The target, a bacterial cupin type-2 domain-containing protein: MADTTLTKIDSRYSPTGPDGEKYLASGIHIAMRMWENEQPGEAKEPSVRPYETVGYVLQGRAELHLEGQMVLLEPGNSWVVPRGTSHTYKVLEAFSAVEATSPPAQVHGRDEE

The starting binder, a helical miniprotein of 78 residues: SKLFEKRVEEAIEKIKDLFQKYFGRVSYSILQKAMNQVNQYFDEFEKYRDDEEELEKLFEEFEELLEDLDEEFEELLQ

In silico complex, binder last:
Amino acid sequence: MADTTLTKIDSRYSPTGPDGEKYLASGIHIAMRMWENEQPGEAKEPSVRPYETVGYVLQGRAELHLEGQMVLLEPGNSWVVPRGTSHTYKVLEAFSAVEATSPPAQVHGRDEE
Amino acid sequence: SKLFEKRVEEAIEKIKDLFQKYFGRVSYSILQKAMNQVNQYFDEFEKYRDDEEELEKLFEEFEELLEDLDEEFEELLQ
Repeated sequence: MADTTLTKIDSRYSPTGPDGEKYLASGIHIAMRMWENEQPGEAKEPSVRPYETVGYVLQGRAELHLEGQMVLLEPGNSWVVPRGTSHTYKVLEAFSAVEATSPPAQVHGRDEE
Repeated sequence: SKLFEKRVEEAIEKIKDLFQKYFGRVSYSILQKAMNQVNQYFDEFEKYRDDEEELEKLFEEFEELLEDLDEEFEELLQ
């Protein structure tokens, strides 16, 4: 039987990365992180990541800017950032969301394959 | 009770401080596995919330667990 040990991460005490993201559950092939109460401001410098991201908005509003395109994100919306795309966010109202990345973003701030 | 809630909040803060101390220094997969040991204490705290003697023993065991994890994580960095 494969390892079936239960894993639960409580966001109340999971660690926070350098950009303010809370690290949540991480599997071998996919991992989650959380952005909590991100304050409004100017878009950060665009970034390119070696992983795909999907996200889901819990509260607030933000713009996703991706490869010259823009979409407004609001509670209940989900989105995709394809691997290797240039993107950034501009928070409009205090913004909270969960994201999942594949491969996991959590290893040394980078994925592992 | 307010005392129970306060002690649980203090426990959460201690866990947060421990894992934040080693974030970026010890791999997250190791930290995540250690969180399983920590999580089970919260069920035990709730189970015995009205039994002050047993609750005190549980908080003492919890503190020992945190000390053991801190030592373990430091050894990984040697």

The site consisted mainly of target loop residues between Leu6 and Gly17, together with a strand at Tyr23 to Ala25 and the loop residues Ser26, Gln106 and His108. The binder's first helix lay against target Tyr13 and Pro15, and the connecting loop added Phe23. From its second helix, Tyr28, Gln32, Asn36 and Asn39 hydrogen-bonded to the target backbone.

All structures and outcomes here were computational estimates, not measurements. Every swap was made in the binder, starting from the running best.

## Variant 1

Calculations indicated that phenylalanine in place of Ile12, leucine in place of Phe23 and phenylalanine in place of Tyr28 disfavored complex formation. Lacking a hydroxyl, Phe28 lost the hydrogen bonds to the backbone of target Tyr23 and Leu24, a plausible cost. Leu23 no longer reached target Gly17, while Phe12 kept the old contacts.

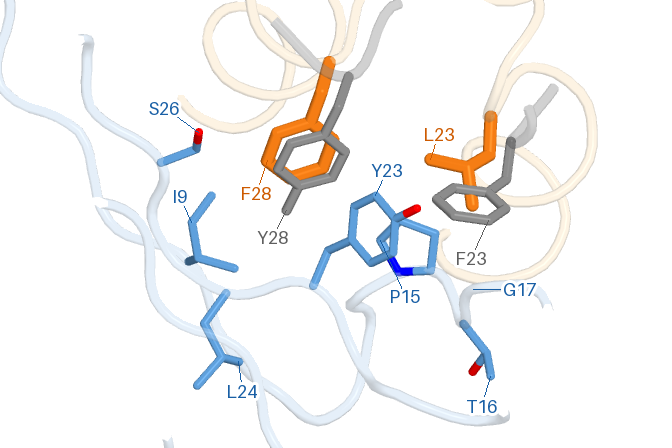
Phe28 and Leu23 near target Pro15, Tyr23 and Leu24, with old side chains gray, new ones orange and target residues blue. These views use one predicted model apiece and draw its polar contacts as dashes; the text follows the consensus of the predictions, so the two can differ.

## Variant 2

Tyrosine in place of Ile15, histidine in place of Tyr28 and glutamate in place of Gln32 amounted to a large predicted loss. No reliable complex emerged. Histidine is shorter than tyrosine, and glutamate lacks glutamine's hydrogen-bond donor, so both may have weakened the hold on the target backbone.

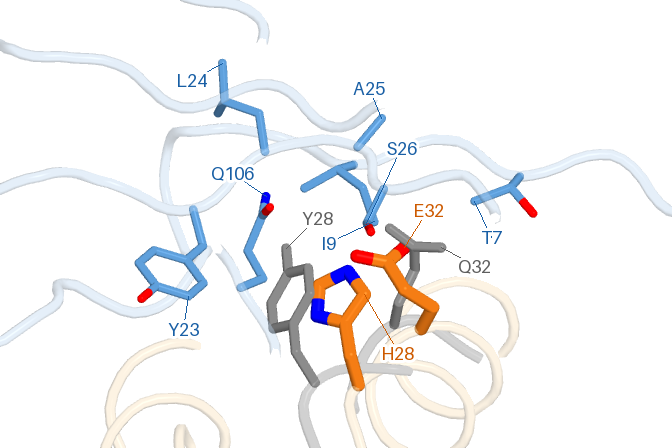
His28 and Glu32, overlaid on the earlier pose, near target Tyr23, Leu24 and Ser26.

## Variant 3

With tyrosine in place of both Gln20 and Met35, and phenylalanine in place of Asn39, predicted affinity fell steeply. The binding mode was uncertain. Aromatic rings had displaced a flexible methionine and the amides that bonded to target Thr16, Lys8 and Tyr13, perhaps crowding the interface.

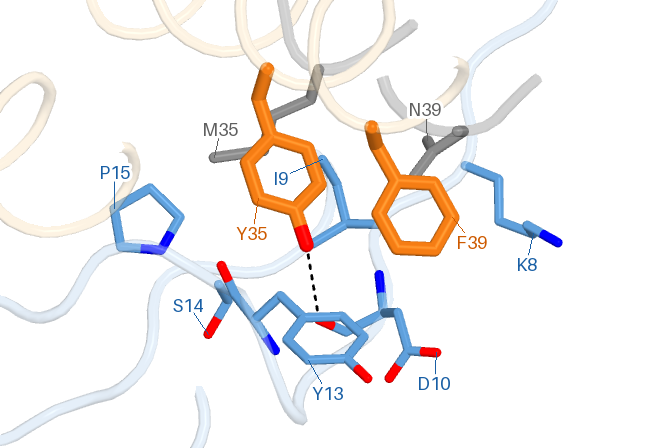
Tyr35 and Phe39 near target Lys8, Ile9 and Tyr13.

## Variant 4

The variant with tyrosine in place of both Phe19 and Phe42, and glutamine in place of Met35, ranked below the running best for predicted binding. Tyr19 settled against target Tyr13 and Pro15, and new hydrogen bonds joined Gln35 to the target's Asp10 backbone and Tyr42 to target Arg12. These apparently failed to repay the lost packing of Met35 on target Pro15 and Phe42 on target Tyr13.

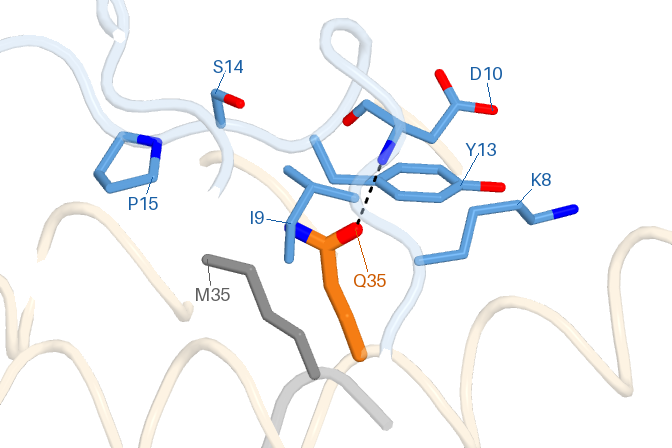
Gln35 near target Ile9, Asp10 and Tyr13.

## Variant 5

Leucine in place of both Phe23 and Tyr28, with arginine in place of Gln32, was computed to disfavor association. Leu23 retained only target Tyr23, and Leu28 could not reproduce the tyrosine's hydrogen bonds. Arg32 bonded to the target backbone at Leu24 instead of Ser26, seemingly too little compensation.

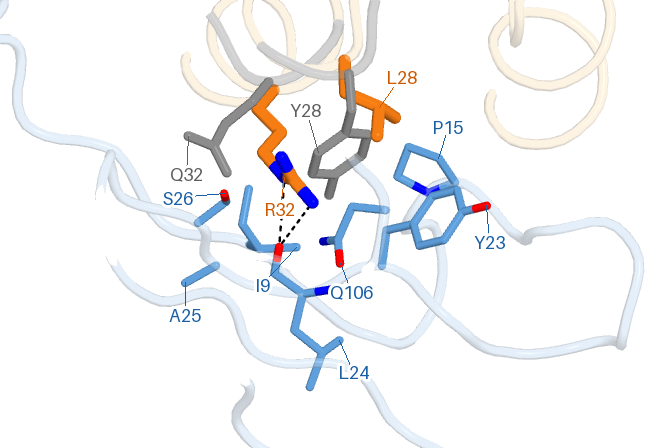
Leu28 and Arg32 near target Tyr23, Leu24 and Ser26.

## Variant 6

Alanine in place of Ile12, tyrosine in place of Phe23 and leucine in place of Tyr28 looked like a major loss for modelled binding. No dependable pose was found. The hydroxyl at position 28 was again absent, though the other swaps may have shared the blame.

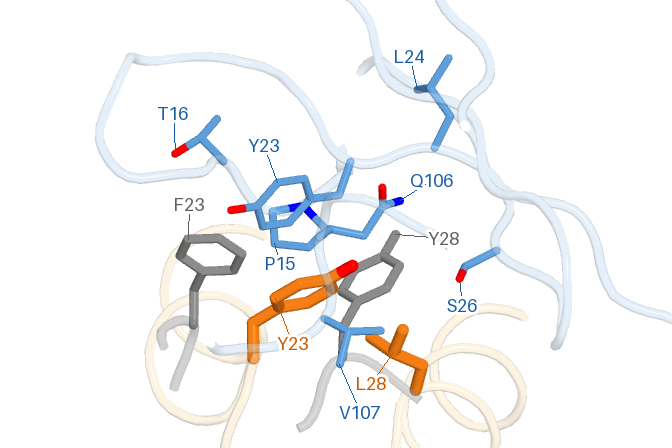
Binder Leu28 and Tyr23 near target Pro15, Tyr23 and Leu24.

## Variant 7

For lysine in place of Ile15, isoleucine in place of Phe23 and tryptophan in place of Gln32, expected affinity dropped sharply. The binder could not be placed with confidence. Tryptophan may have been too bulky where glutamine had bonded to target Ser26, and lysine put a charge where isoleucine had met target Tyr13.

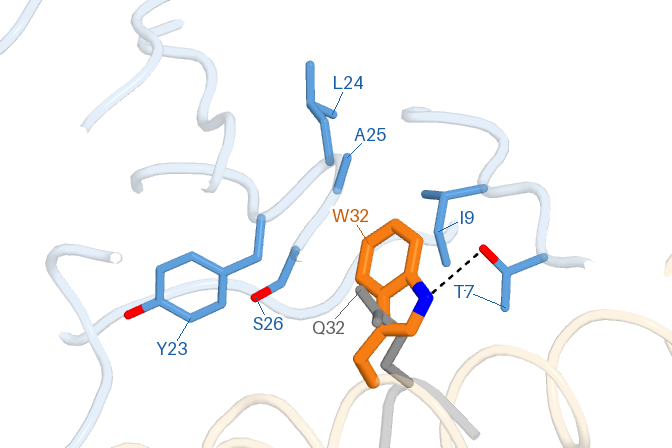
Trp32 near target Thr7, Ile9 and Ser26.

## Variant 8

Threonine in place of Tyr28, methionine in place of Gln32 and leucine in place of Met35 ranked far below the running best in predicted binding. The geometry stayed unresolved. Threonine was probably too short to replace tyrosine's hydrogen bonds, and methionine offered no donor to target Ser26.

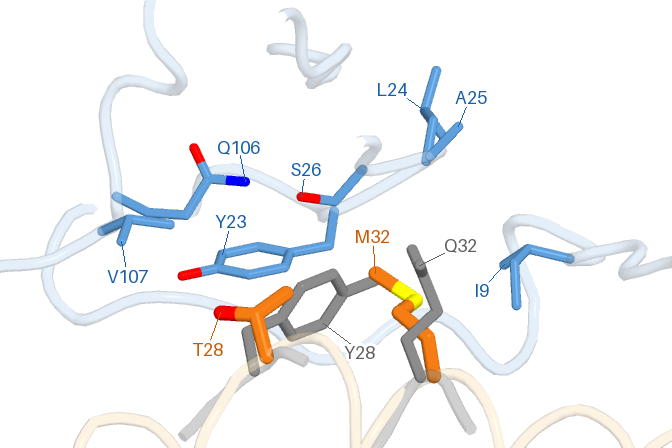
Thr28 and Met32 near target Tyr23, Leu24 and Ser26.

## Variant 9

Calculations suggested that phenylalanine in place of Ile15, glutamine in place of Phe23 and leucine in place of Asn36 strongly disfavored the complex. Without a trustworthy pose, the cause was unclear. The swaps had removed both a ring resting on target Pro15 and an amide bonded to the target's Leu6 and Lys8 backbone.

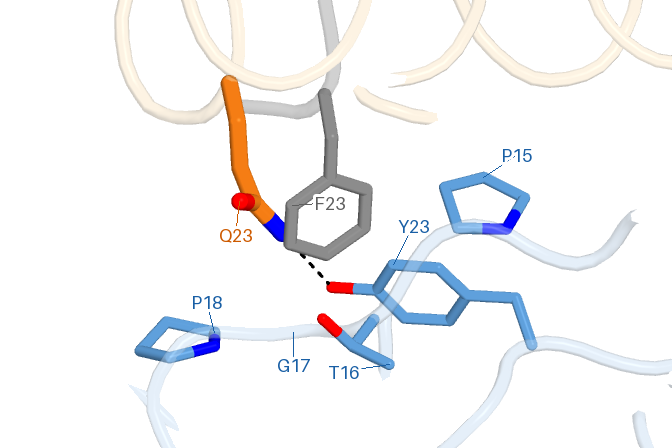
Binder Gln23 near target Pro15, Gly17 and Tyr23.

## Variant 10

Serine in place of Ile12, leucine in place of Ile15 and methionine in place of Phe19 made little difference to predicted binding. Ser12 only grazed target Arg12 and Tyr13, but Leu15 preserved contact with that tyrosine and Met19 rested on target Pro15. This part of the first helix appeared tolerant. The starting design remained the running best.

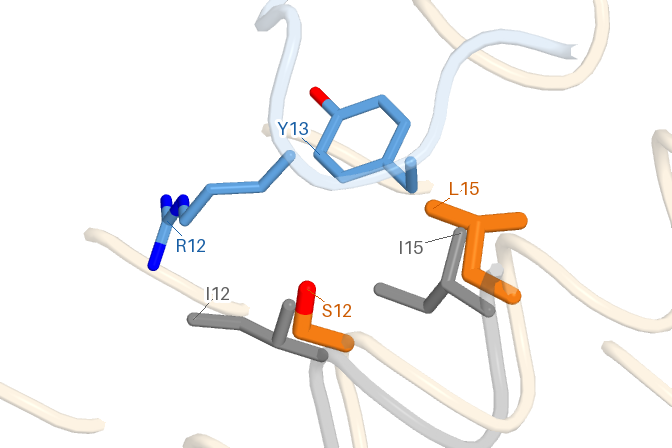
Ser12 and Leu15 near target Arg12 and Tyr13.

## Variant 11

With alanine in place of Ile15, lysine in place of Arg25 and isoleucine in place of Lys57, predicted affinity rose greatly. Ala15 still touched target Tyr13, whereas positions 25 and 57 made no lasting target contact before or after. Binder Asp43 gained a salt bridge to target Lys8 and Asn36 packed against target Thr7, although Asn39 lost its backbone hydrogen bond. The smaller alanine may have let the helices reseat, but its effect was not isolated. All three swaps were carried forward.

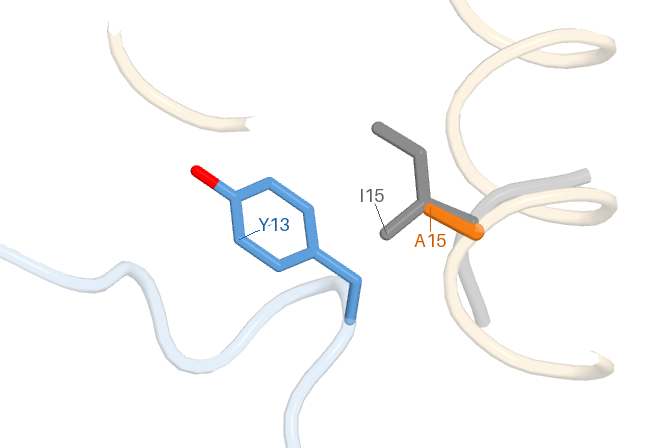
Ala15 beside target Tyr13.

## Variant 12

Against the new running best, glutamate in place of Ile12, arginine in place of Lys33 and phenylalanine in place of Asp43 ranked much lower for modelled binding. Glu12 formed a salt bridge with target Arg12, but Phe43 gave up the one with target Lys8, and neither it nor Arg33 held a contact. The two ion pairs may not have been equivalent.

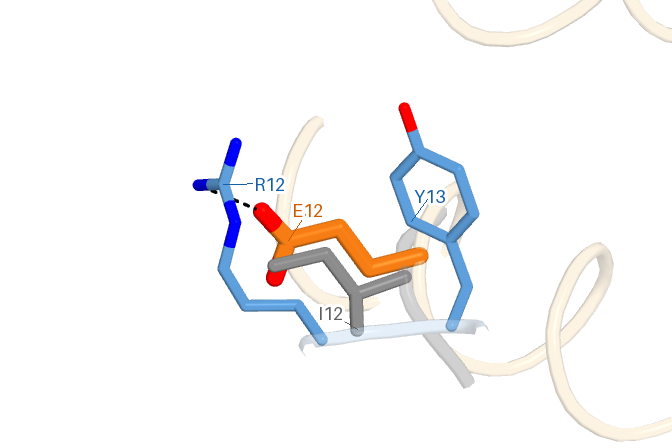
Glu12 near target Arg12 and Tyr13.

## Variant 13

Glycine in place of Gln32, aspartate in place of Asn39 and tryptophan in place of Asp43 were calculated to hinder complex formation severely. Gly32 lost the hydrogen bond to target Ser26, and Trp43 found no steady partner. Asp39 took over the salt bridge to target Lys8, but lost the bond to target Tyr13 and sat near target Asp10, where repulsion was likely.

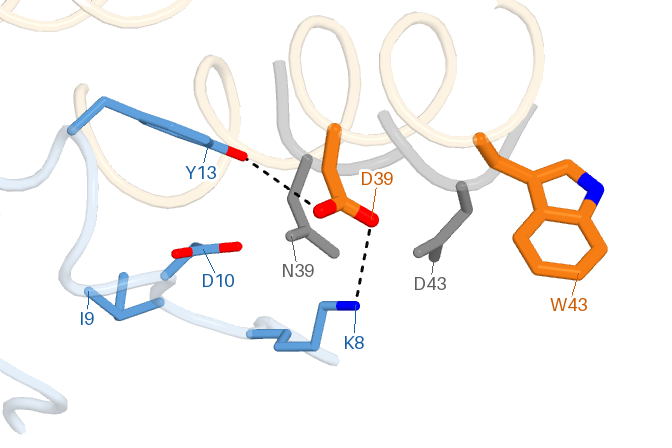
Asp39 and Trp43 near target Lys8, Asp10 and Tyr13.

## Variant 14

Arginine in place of Lys16, aspartate in place of Phe19 and alanine in place of Lys25 came out as a heavy predicted loss. No convincing arrangement was obtained. Lys16 and Phe19 had both lain against target Tyr13, and a carboxylate was probably a poor substitute for the ring.

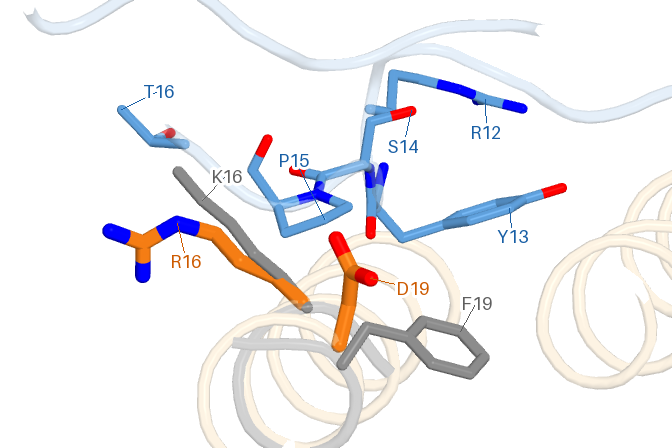
Arg16 and Asp19, overlaid on the earlier pose, near target Tyr13 and Pro15.

## Variant 15

For glutamine in place of Tyr28, leucine in place of Asn36 and isoleucine in place of Val38, computed affinity fell far. Ile38 maintained contact with target Tyr13. Gln28, however, merely brushed target Leu24 and Ser26, and Leu36 traded a backbone hydrogen bond for packing against target Leu6. Losing these anchors probably outweighed the backbone bond that binder Asn39 regained.

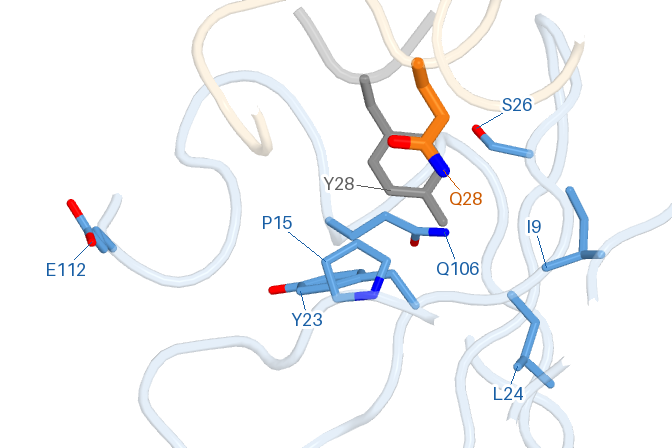
Gln28 near target Tyr23, Leu24 and Ser26.

## Variant 16

Isoleucine in place of Phe45, histidine in place of Tyr48 and tyrosine in place of Glu63 ranked above the running best for predicted binding. None of these positions steadily touched the target, before or after. The backbone of binder Asn39 gained a hydrogen bond to target Tyr13, but the contacts did not explain how the swaps acted. All three were kept.

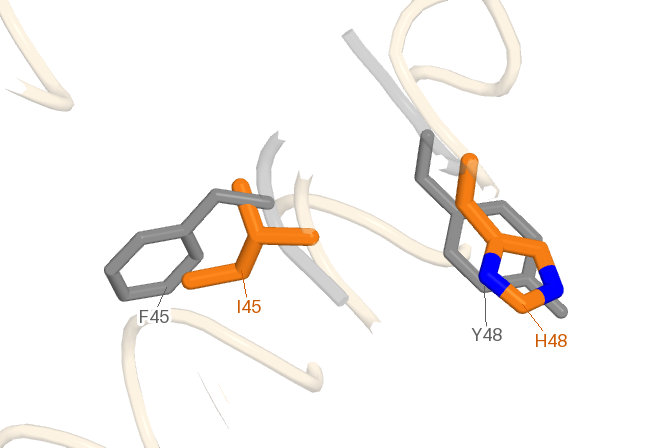
Ile45 and His48, with no target residue close enough to be drawn.

## What the target favored

The best design overall, variant 16, combined its own swaps with those of variant 11 and was predicted to bind far better than the start, with a confidently modelled interface: SKLFEKRVEEAIEKAKDLFQKYFGKVSYSILQKAMNQVNQYFDEIEKHRDDEEELEILFEEFYELLEDLDEEFEELLQ

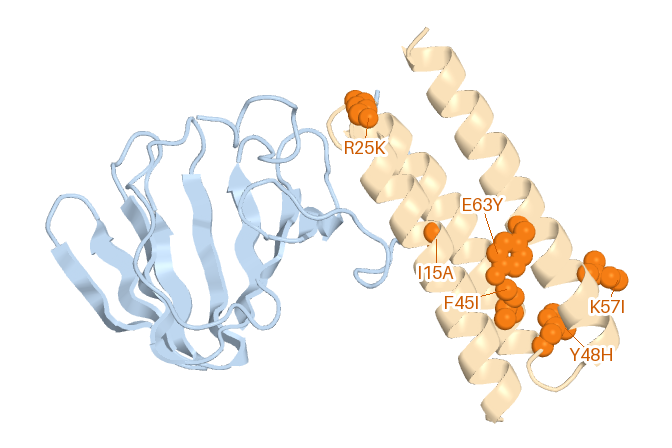
The final complex, with the target pale blue, the binder pale orange and side chains differing from the start as orange spheres.

Because swaps always came in groups, preferences at single positions remained inferences. The predictions favored side chains that satisfied the target's backbone: tyrosine at binder position 28, for target Tyr23 and Leu24, and neutral amides at 20, 32 and 36, for target Thr16, Ser26, Leu6 and Lys8. They favored Phe23 and Met35 against target Pro15, and a largely nonpolar cradle for target Tyr13, built from a small residue at 15 together with Phe19, Val38 and Phe42. Binder Asn39 supplied hydrogen bonding to that tyrosine, and Asp43 the charge to pair with target Lys8.

The predictions argued against replacing Tyr28 or Phe23, exchanging the amides for hydrophobic or charged groups, placing aromatic rings at 15 or 43, and bringing an acid close to target Asp10. New hydrogen bonds and salt bridges did not rescue variants that surrendered established contacts.